# Editing a minibinder against BenM

The target is the HTH-type transcriptional regulator BenM, from Clostridia.

Target sequence: MNLYHLRYFSTLAHIEHYTKAADILAITQPSLSYAISTLEEELGVKLFEKNGRNVTLTKYGKVFLNDVEEVLNRLDSSVNSLKLAGKGEGCIDVAFLRTLGIDFLPKIMRGFLAANPTKKIDFNLYCDKVLTADILNGLKEKKYDLGFCSMIDNEPLIEFIPVARQELVVIVPSDHPLAAKEEVCLEDTIPYKQIIFKKRSGLRHIIDGLFERIGQKPDVAYEIDEDQVAAGFVSNGFGICVAPNIPILQSLNVKILPLVSPSWQRNFYMAMLKNVYHPPVVEAFKKYVIEQAQKEWDYKTS

Starting binder: MTEAQRRRAEELIAIQEELGRRNPGAFAAHLQAVEGLREMREKLAAGTVTDRDLRYFRAVVRITITDFGTAADLDLLERADR

Predicted complex (target, then binder):
Amino acid sequence: MNLYHLRYFSTLAHIEHYTKAADILAITQPSLSYAISTLEEELGVKLFEKNGRNVTLTKYGKVFLNDVEEVLNRLDSSVNSLKLAGKGEGCIDVAFLRTLGIDFLPKIMRGFLAANPTKKIDFNLYCDKVLTADILNGLKEKKYDLGFCSMIDNEPLIEFIPVARQELVVIVPSDHPLAAKEEVCLEDTIPYKQIIFKKRSGLRHIIDGLFERIGQKPDVAYEIDEDQVAAGFVSNGFGICVAPNIPILQSLNVKILPLVSPSWQRNFYMAMLKNVYHPPVVEAFKKYVIEQAQKEWDYKTS
Amino acid sequence: MTEAQRRRAEELIAIQEELGRRNPGAFAAHLQAVEGLREMREKLAAGTVTDRDLRYFRAVVRITITDFGTAADLDLLERADR
């Protein structure tokens, strides 16, 4: 069965005249007649019958036309979608560690979409994987286009580009005595009531360890599960908090103080397969991410 | 330091040492993993390990596994919590 013959059949069915349909198709009438006869011979039925100087569909021709047009429309839709992908439109499959979904990824996606306002770009987001290794396996299986994760040694198929850093800060009310400082050591926090994370939080044990390093215990006012909730209580004067530097802090009435001793930081990377074809929209997003990371990386190191 | 604290420290050290052996470049770039392992070894040798030390180091090991470990490493960590 020939795809050209199916298109010829569809056109003849609508035009109902061999010579006129052949003219529209830019082929000879004998070529059109041969294509239709070949198709009818293969199917073992007549699709057309004479109607004076014209032709009309048989009962079987009508049924076949409906099916043929559905198939051709589905194929043409698929072809058009690929042509749009060639123009930098389409969907980007992104996997990421949950901590990168709080600030980094939403911010960079928003910036990319804002830089491409006339293009139809969508994201599929995958944050159900707990480990970097699982994200990298998804990249190798071509389930994901990009990963935002840590790095792993001996991954020759994967390119890793540093894109983000997680840091701890001390947040205080804007009118707090510490707010006069540019930066703080953890010892500076000891005189003040503090909001800490509950013991089931992984951050709680990290922060407890930092206090242990200075040999002191915080004077705890409240234990809170969530960063946003803790920041809300700090902004309303219930205490100070050692917390990750997250974007909601900028919208609250708090002073953000870099914690310079003891220090804590964690680096994150964009990961993708080397030496494979990537859709133009994926390449455009990759370039945007690299450009934004270079600006922030150069700014912090200067 | 109790016998339970010593055994727990040894278990966590073993997990972290294996992670570092398999991923020496990633481990060296992960400063808290490097420092945490060194500190836990020193405290174990001095017999000064506390429950707070173990909770901190366990949290560092857990982050290390997220960053460059496997599901098998996570299973080992969770069994060691018993």

All structures and effects on binding here were computed from predicted models of the interface, and none was measured.

## The edges of the interface

The first candidate put arginine in place of the binder's Gly25 and glutamate in place of its Arg52. Gly25, in helix 2, hydrogen-bonded through its backbone to target Asp153; Arg52, in helix 4, lay against target Glu212, near the like-charged Lys217. Predicted affinity increased, and this became the incumbent. Arg25 kept the backbone bond and also rested against Asp153, while Glu52 traded the nearby lysine for another like charge, target Asp208. Either edit could have been responsible.

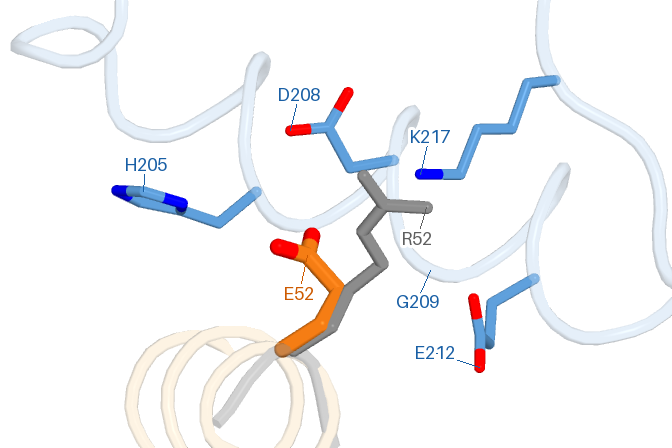
Glutamate (orange) in place of Arg52 (gray), with target residues in blue, including Asp208, Glu212 and Lys217. Here and below, any dashes link polar atoms that lie close in one sampled model; the text follows the consensus of the predictions, so the two can differ.

## Helix 4 and its neighbors

Next came glutamine in place of Ile63 and alanine in place of Thr66, both in helix 4. Ile63 sat against target Ile206, Trp264 and Arg266; Thr66 touched target Leu97 and made backbone hydrogen bonds to Thr132. The candidate was predicted to bind far worse. It could not be placed reliably, perhaps because a polar group at 63 and a smaller one at 66 weakened nonpolar packing.

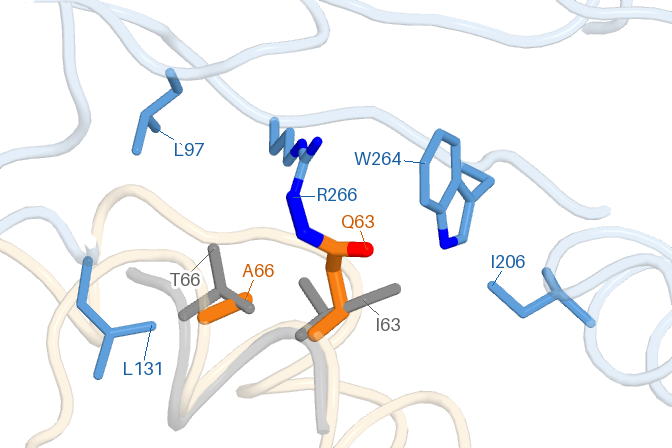
Alanine in place of Thr66 and glutamine in place of Ile63, with target Leu97, Ile206, Trp264 and Arg266.

Alanine in place of Val60 was paired with lysine in place of Arg62. The original helix 4 residues only grazed target Ile206 and Leu131, respectively. Predicted affinity decreased sharply. Neither new residue held a steady contact, and the binder's Ala59 and Ile63 lost touch with target Ile206 and Trp264, respectively. The edits may have disturbed how the helix was seated.

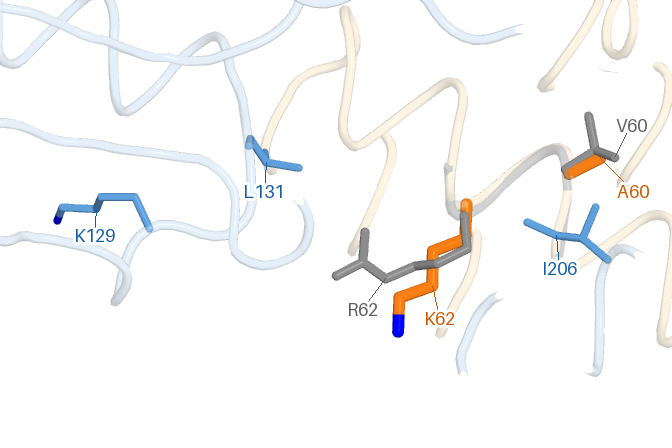
Alanine in place of Val60 and lysine in place of Arg62, with target Lys129, Leu131 and Ile206.

Another candidate had glycine in place of Glu39 and glutamate in place of Asp67. Glu39, in helix 3, formed a salt bridge with target Arg213. Asp67, in helix 4, formed one with target Arg266, touched Ser150 and bonded through its backbone to Thr132. A much weaker binder was expected, and no dependable pose emerged. Glycine cannot form a salt bridge, and glutamate's extra length may have misplaced the charge at 67.

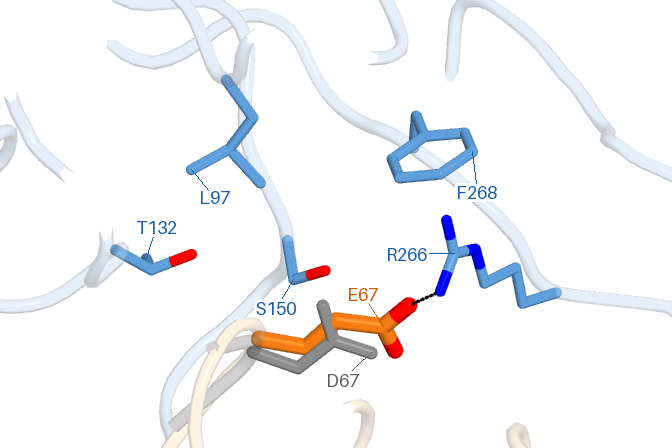
Glutamate in place of Asp67, with target Thr132, Ser150 and Arg266.

Tryptophan in place of Val60 and tyrosine in place of Thr66 changed the residues beside target Ile206 and Leu97. This pair was predicted to bind far worse. Its placement was uncertain, though either aromatic ring could have been too bulky.

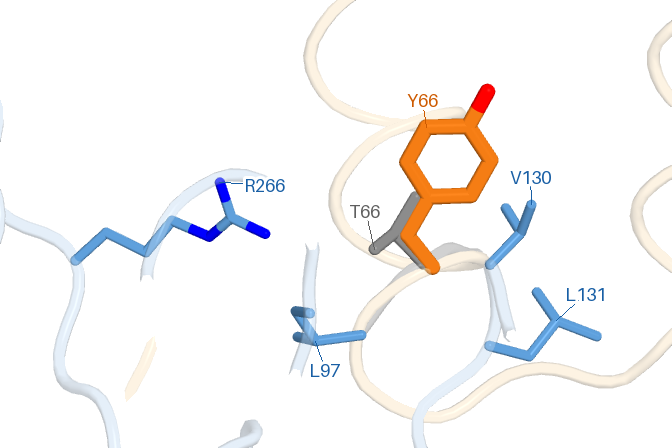
Tyrosine in place of Thr66, with target Leu97, Val130, Leu131 and Arg266.

Leucine then went in place of both Gln32, which lay against target Trp264 from helix 3, and Ala59, which met target Ile206 from helix 4. Predicted affinity was essentially unchanged, so the incumbent stayed. Leu32 still touched Trp264, and Leu59 reached target His205. The binder's Glu35 gained a hydrogen bond to target Ser263 and its Arg55 a salt bridge to Glu212, but its Tyr56 and Ile63 left Ile206. Gains and losses may have cancelled.

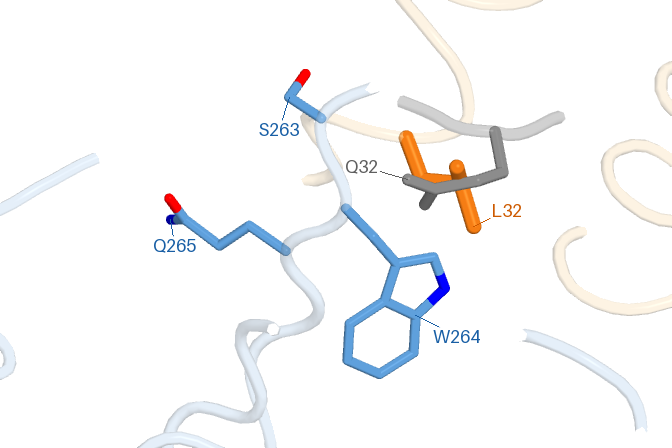
Leucine in place of Gln32, with target Ser263, Trp264 and Gln265.

Methionine in place of Thr66 and histidine in place of Asp67 altered both residues whose backbones bonded to target Thr132. Predicted affinity fell steeply, and the binding geometry was unresolved. Losing the acid opposite target Arg266 is a plausible cause, though methionine may have contributed.

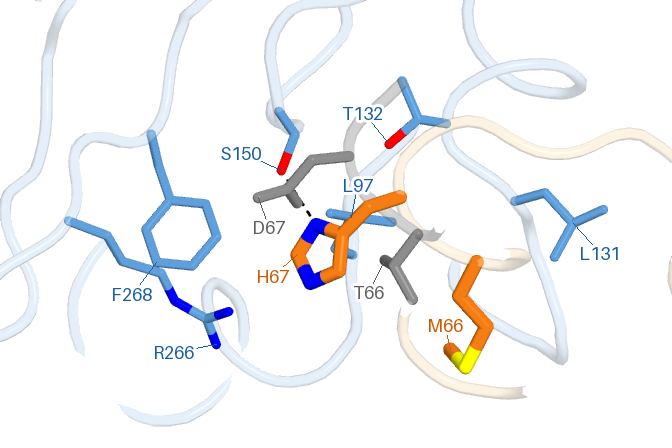
Histidine in place of Asp67 and methionine in place of Thr66, with target Leu97, Thr132, Ser150 and Arg266.

The next candidate combined valine in place of Leu31, a helix 3 residue that brushed target Ser263, with asparagine in place of Asp67, the partner of target Arg266. It was expected to be a far weaker binder and had no reliable pose. Asparagine is about the size of aspartate but neutral, suggesting that the charge mattered, although the valine's effect could not be separated.

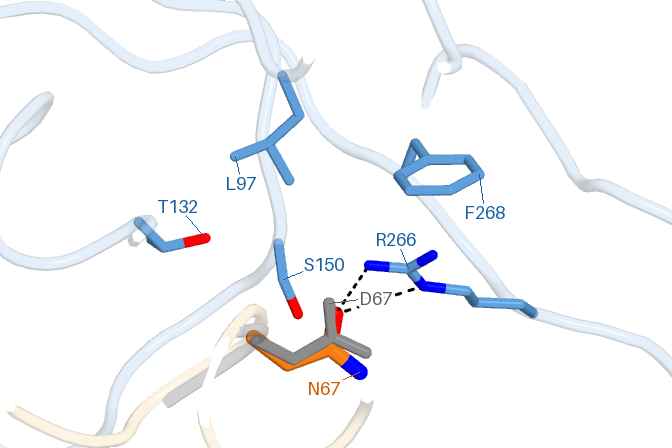
Asparagine in place of Asp67, with target Thr132, Ser150 and Arg266.

Tyrosine in place of Thr66, beside target Leu97, returned with leucine in place of Gly69, a loop residue lightly touching target Leu131 and Ala133. Binding was predicted to be much worse. No trustworthy arrangement emerged; the ring may have crowded the site, or the loop may have needed glycine's flexibility.

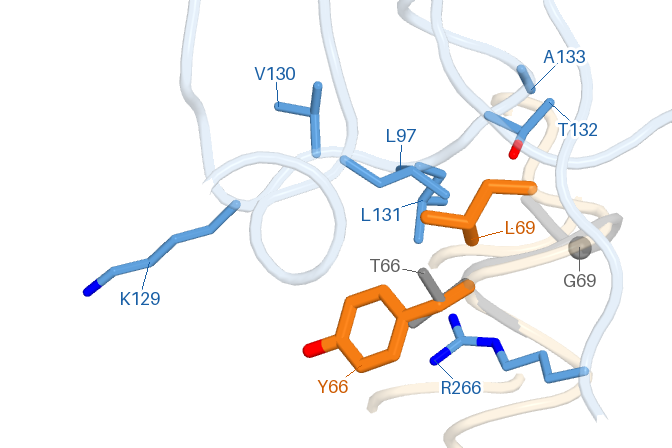
Tyrosine in place of Thr66 and leucine in place of Gly69, overlaid on the incumbent's pose, with target Leu97, Leu131 and Ala133.

Serine in place of Gln32 and proline in place of Asp67 changed the side chains facing target Trp264 and Arg266. A large decrease in predicted affinity followed, with the complex poorly defined. Proline lacks both a charge and a backbone NH, so it probably disrupted the bonding at 67, while serine offered the tryptophan less surface.

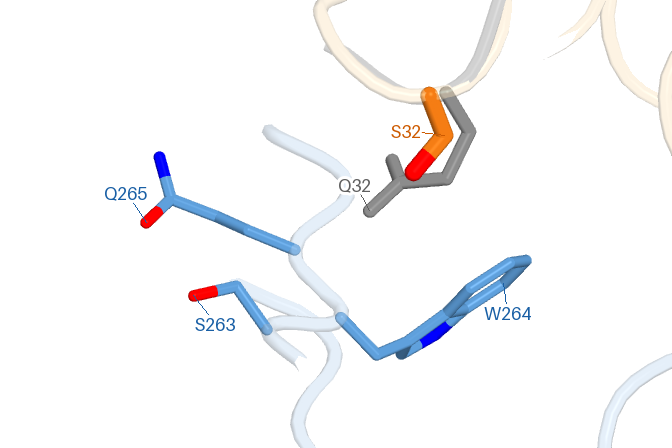
Serine in place of Gln32, overlaid on the incumbent's pose, with target Ser263, Trp264 and Gln265.

## Around the target's Asp153 and Thr132

Histidine in place of Asn23 accompanied tyrosine in place of Thr66. Asn23, in a loop, lay against target Asp153 and hydrogen-bonded to its backbone, while Thr66 met Leu97 and Thr132. The candidate was predicted to bind far worse and could not be positioned with confidence. Every pairing with Tyr66 had now fared alike, which cast suspicion on the ring without isolating it.

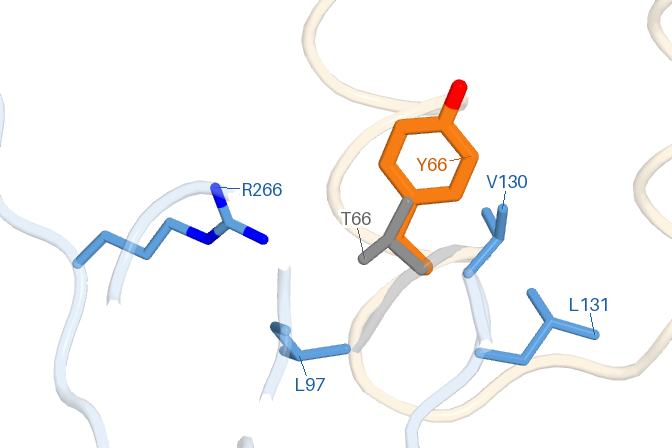
Tyrosine in place of Thr66, with target Leu97, Val130 and Leu131.

Histidine went in place of both Glu52, next to target Asp208, and Thr66, next to target Leu97. Predicted affinity dropped greatly. His52 touched target Asp208 and Glu212. His66 kept the backbone bonds to Thr132 but met target Val130 instead of Leu97, and the binder's Ile63 lost Ile206. Those backbone bonds were apparently not enough without suitable packing nearby.

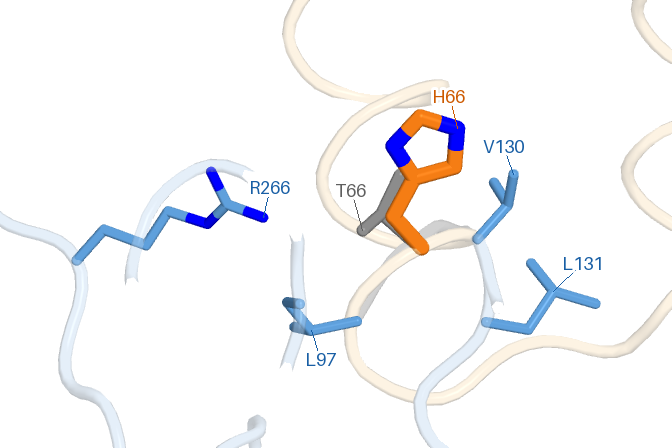
Histidine in place of Thr66, with target Leu97, Val130 and Leu131.

Threonine in place of Pro24, in helix 2, came with isoleucine in place of Thr70, in a loop. The old residues made only glancing contact with target Asp153 and Leu131, respectively. The result was expected to be a much weaker binder, with no settled pose. The contacts do not explain this; either residue may have supported the local fold.

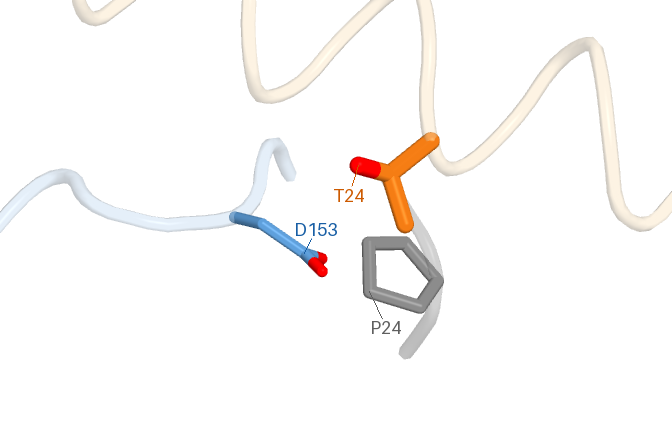
Threonine in place of Pro24, overlaid on the incumbent's pose, with target Asp153.

Arginine in place of Asn23 and glutamate in place of Asp67 changed the partners of target Asp153 and Arg266. Predicted affinity decreased heavily, leaving the binder's position uncertain. Both candidates with Glu67 suggested that charge alone was insufficient there, though each carried another edit.

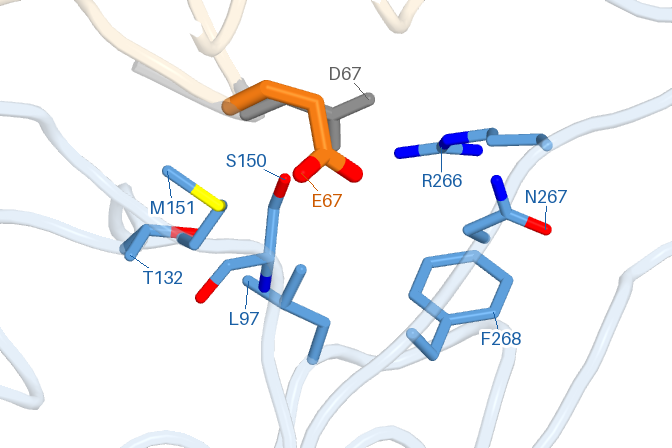
Glutamate in place of Asp67, overlaid on the incumbent's pose, with target Thr132, Ser150 and Arg266.

## The target strand and nearby nonpolar patches

Asparagine in place of His30 was tried with isoleucine in place of Phe68. His30, in a loop, skimmed target Arg266; Phe68, in helix 4, rested on target Ile152. This candidate was predicted to bind better and became the incumbent. Ile68 kept the Ile152 contact, while Asn30 lay against Arg266 and hydrogen-bonded to the backbone of target Asn267. The binder's Ala29 and Leu31 gained backbone bonds to target Asn267 and Gln265, respectively, although its Tyr56 and Ala59 lost Ile206. Closer pairing with the target strand probably helped, but neither edit was tested alone.

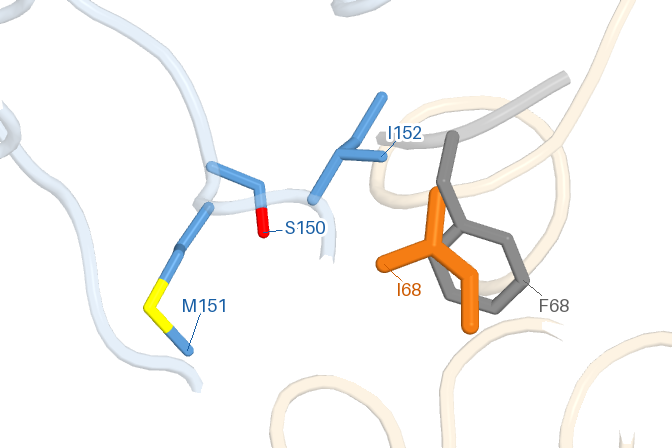
Isoleucine in place of Phe68, with target Ser150, Met151 and Ile152.

Then came isoleucine in place of Thr66, the neighbor of target Leu97 and Thr132, and leucine in place of Ala80, a helix 5 residue without steady target contact. Predicted affinity increased, and both edits entered the incumbent. Ile66 retained Leu97 and the Thr132 bonds while adding target Val130, and the binder's Glu52 gained contact with Glu212. Leu80 still had no lasting contact. Isoleucine is beta-branched like threonine, unlike alanine, methionine, histidine or tyrosine, so it may have preserved the fit while adding nonpolar surface. An indirect effect of Leu80 remained possible.

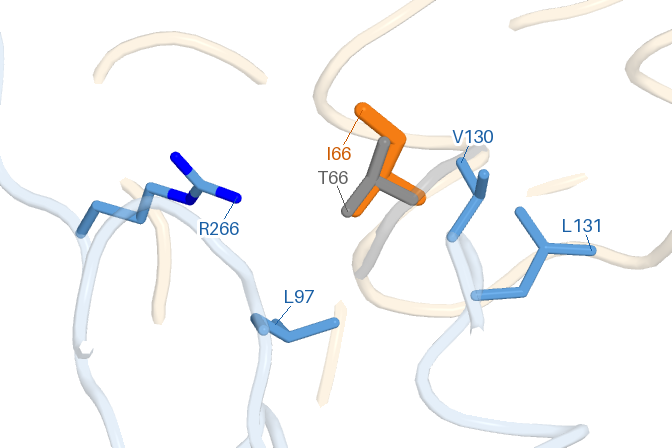
Isoleucine in place of Thr66, with target Leu97, Val130, Leu131 and Arg266.

Threonine in place of Asn30, which bonded to target Asn267, was combined with valine in place of Ile63, which touched target Trp264 and Arg266. The candidate was predicted to bind worse. Val63 kept both partners, whereas Thr30 no longer engaged the target steadily. The lost hydrogen bond is the likelier cause, though valine's smaller size could also have mattered.

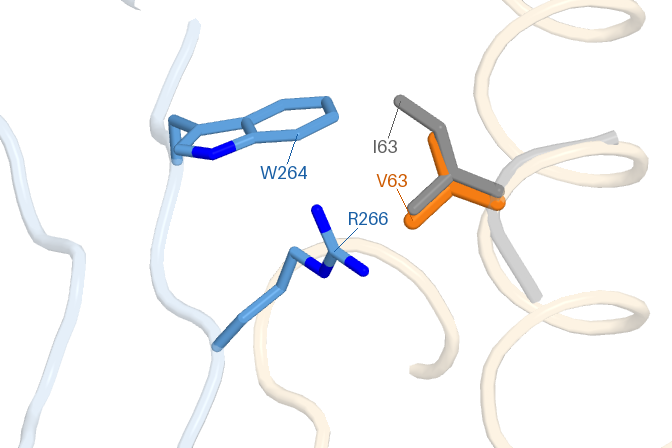
Valine in place of Ile63, with target Trp264 and Arg266.

## The interface as a whole

The best design carried Arg25, Asn30, Glu52, Ile66, Ile68 and Leu80. It was predicted to bind far better than the start, with a confidently modelled interface.

Final binder: MTEAQRRRAEELIAIQEELGRRNPRAFAANLQAVEGLREMREKLAAGTVTDEDLRYFRAVVRITIIDIGTAADLDLLERLDR

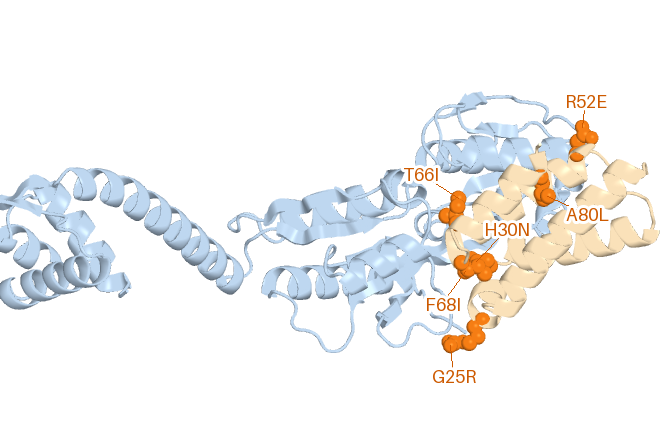
The final complex, with the target pale blue, the binder pale orange and side chains that differ from the start as orange spheres.

Because edits came in pairs, preferences at single positions are inferences. In binder helix 4, the predictions favor isoleucine at 63 against target Trp264 and Arg266, a beta-branched residue at 66 against Leu97 and Val130, aspartate at 67 opposite Arg266, and a nonpolar residue at 68 on Ile152. They also favor hydrogen bonds involving backbone: from binder positions 66 and 67 to target Thr132, from 23, 25 and 26 to Asp153, and from 29 to 32 to the strand at Gln265 and Asn267, with asparagine at 30. The binder's acidic Glu39 and aromatic Tyr56 completed the interface at target Arg213.

The predictions argue against rings, methionine or alanine at 66, any of the tested replacements for Asp67, and a polar residue at 63. They also suggest caution at binder positions such as 24, 60, 62, 69 and 70, where scant target contact did not mean that a residue was free to change.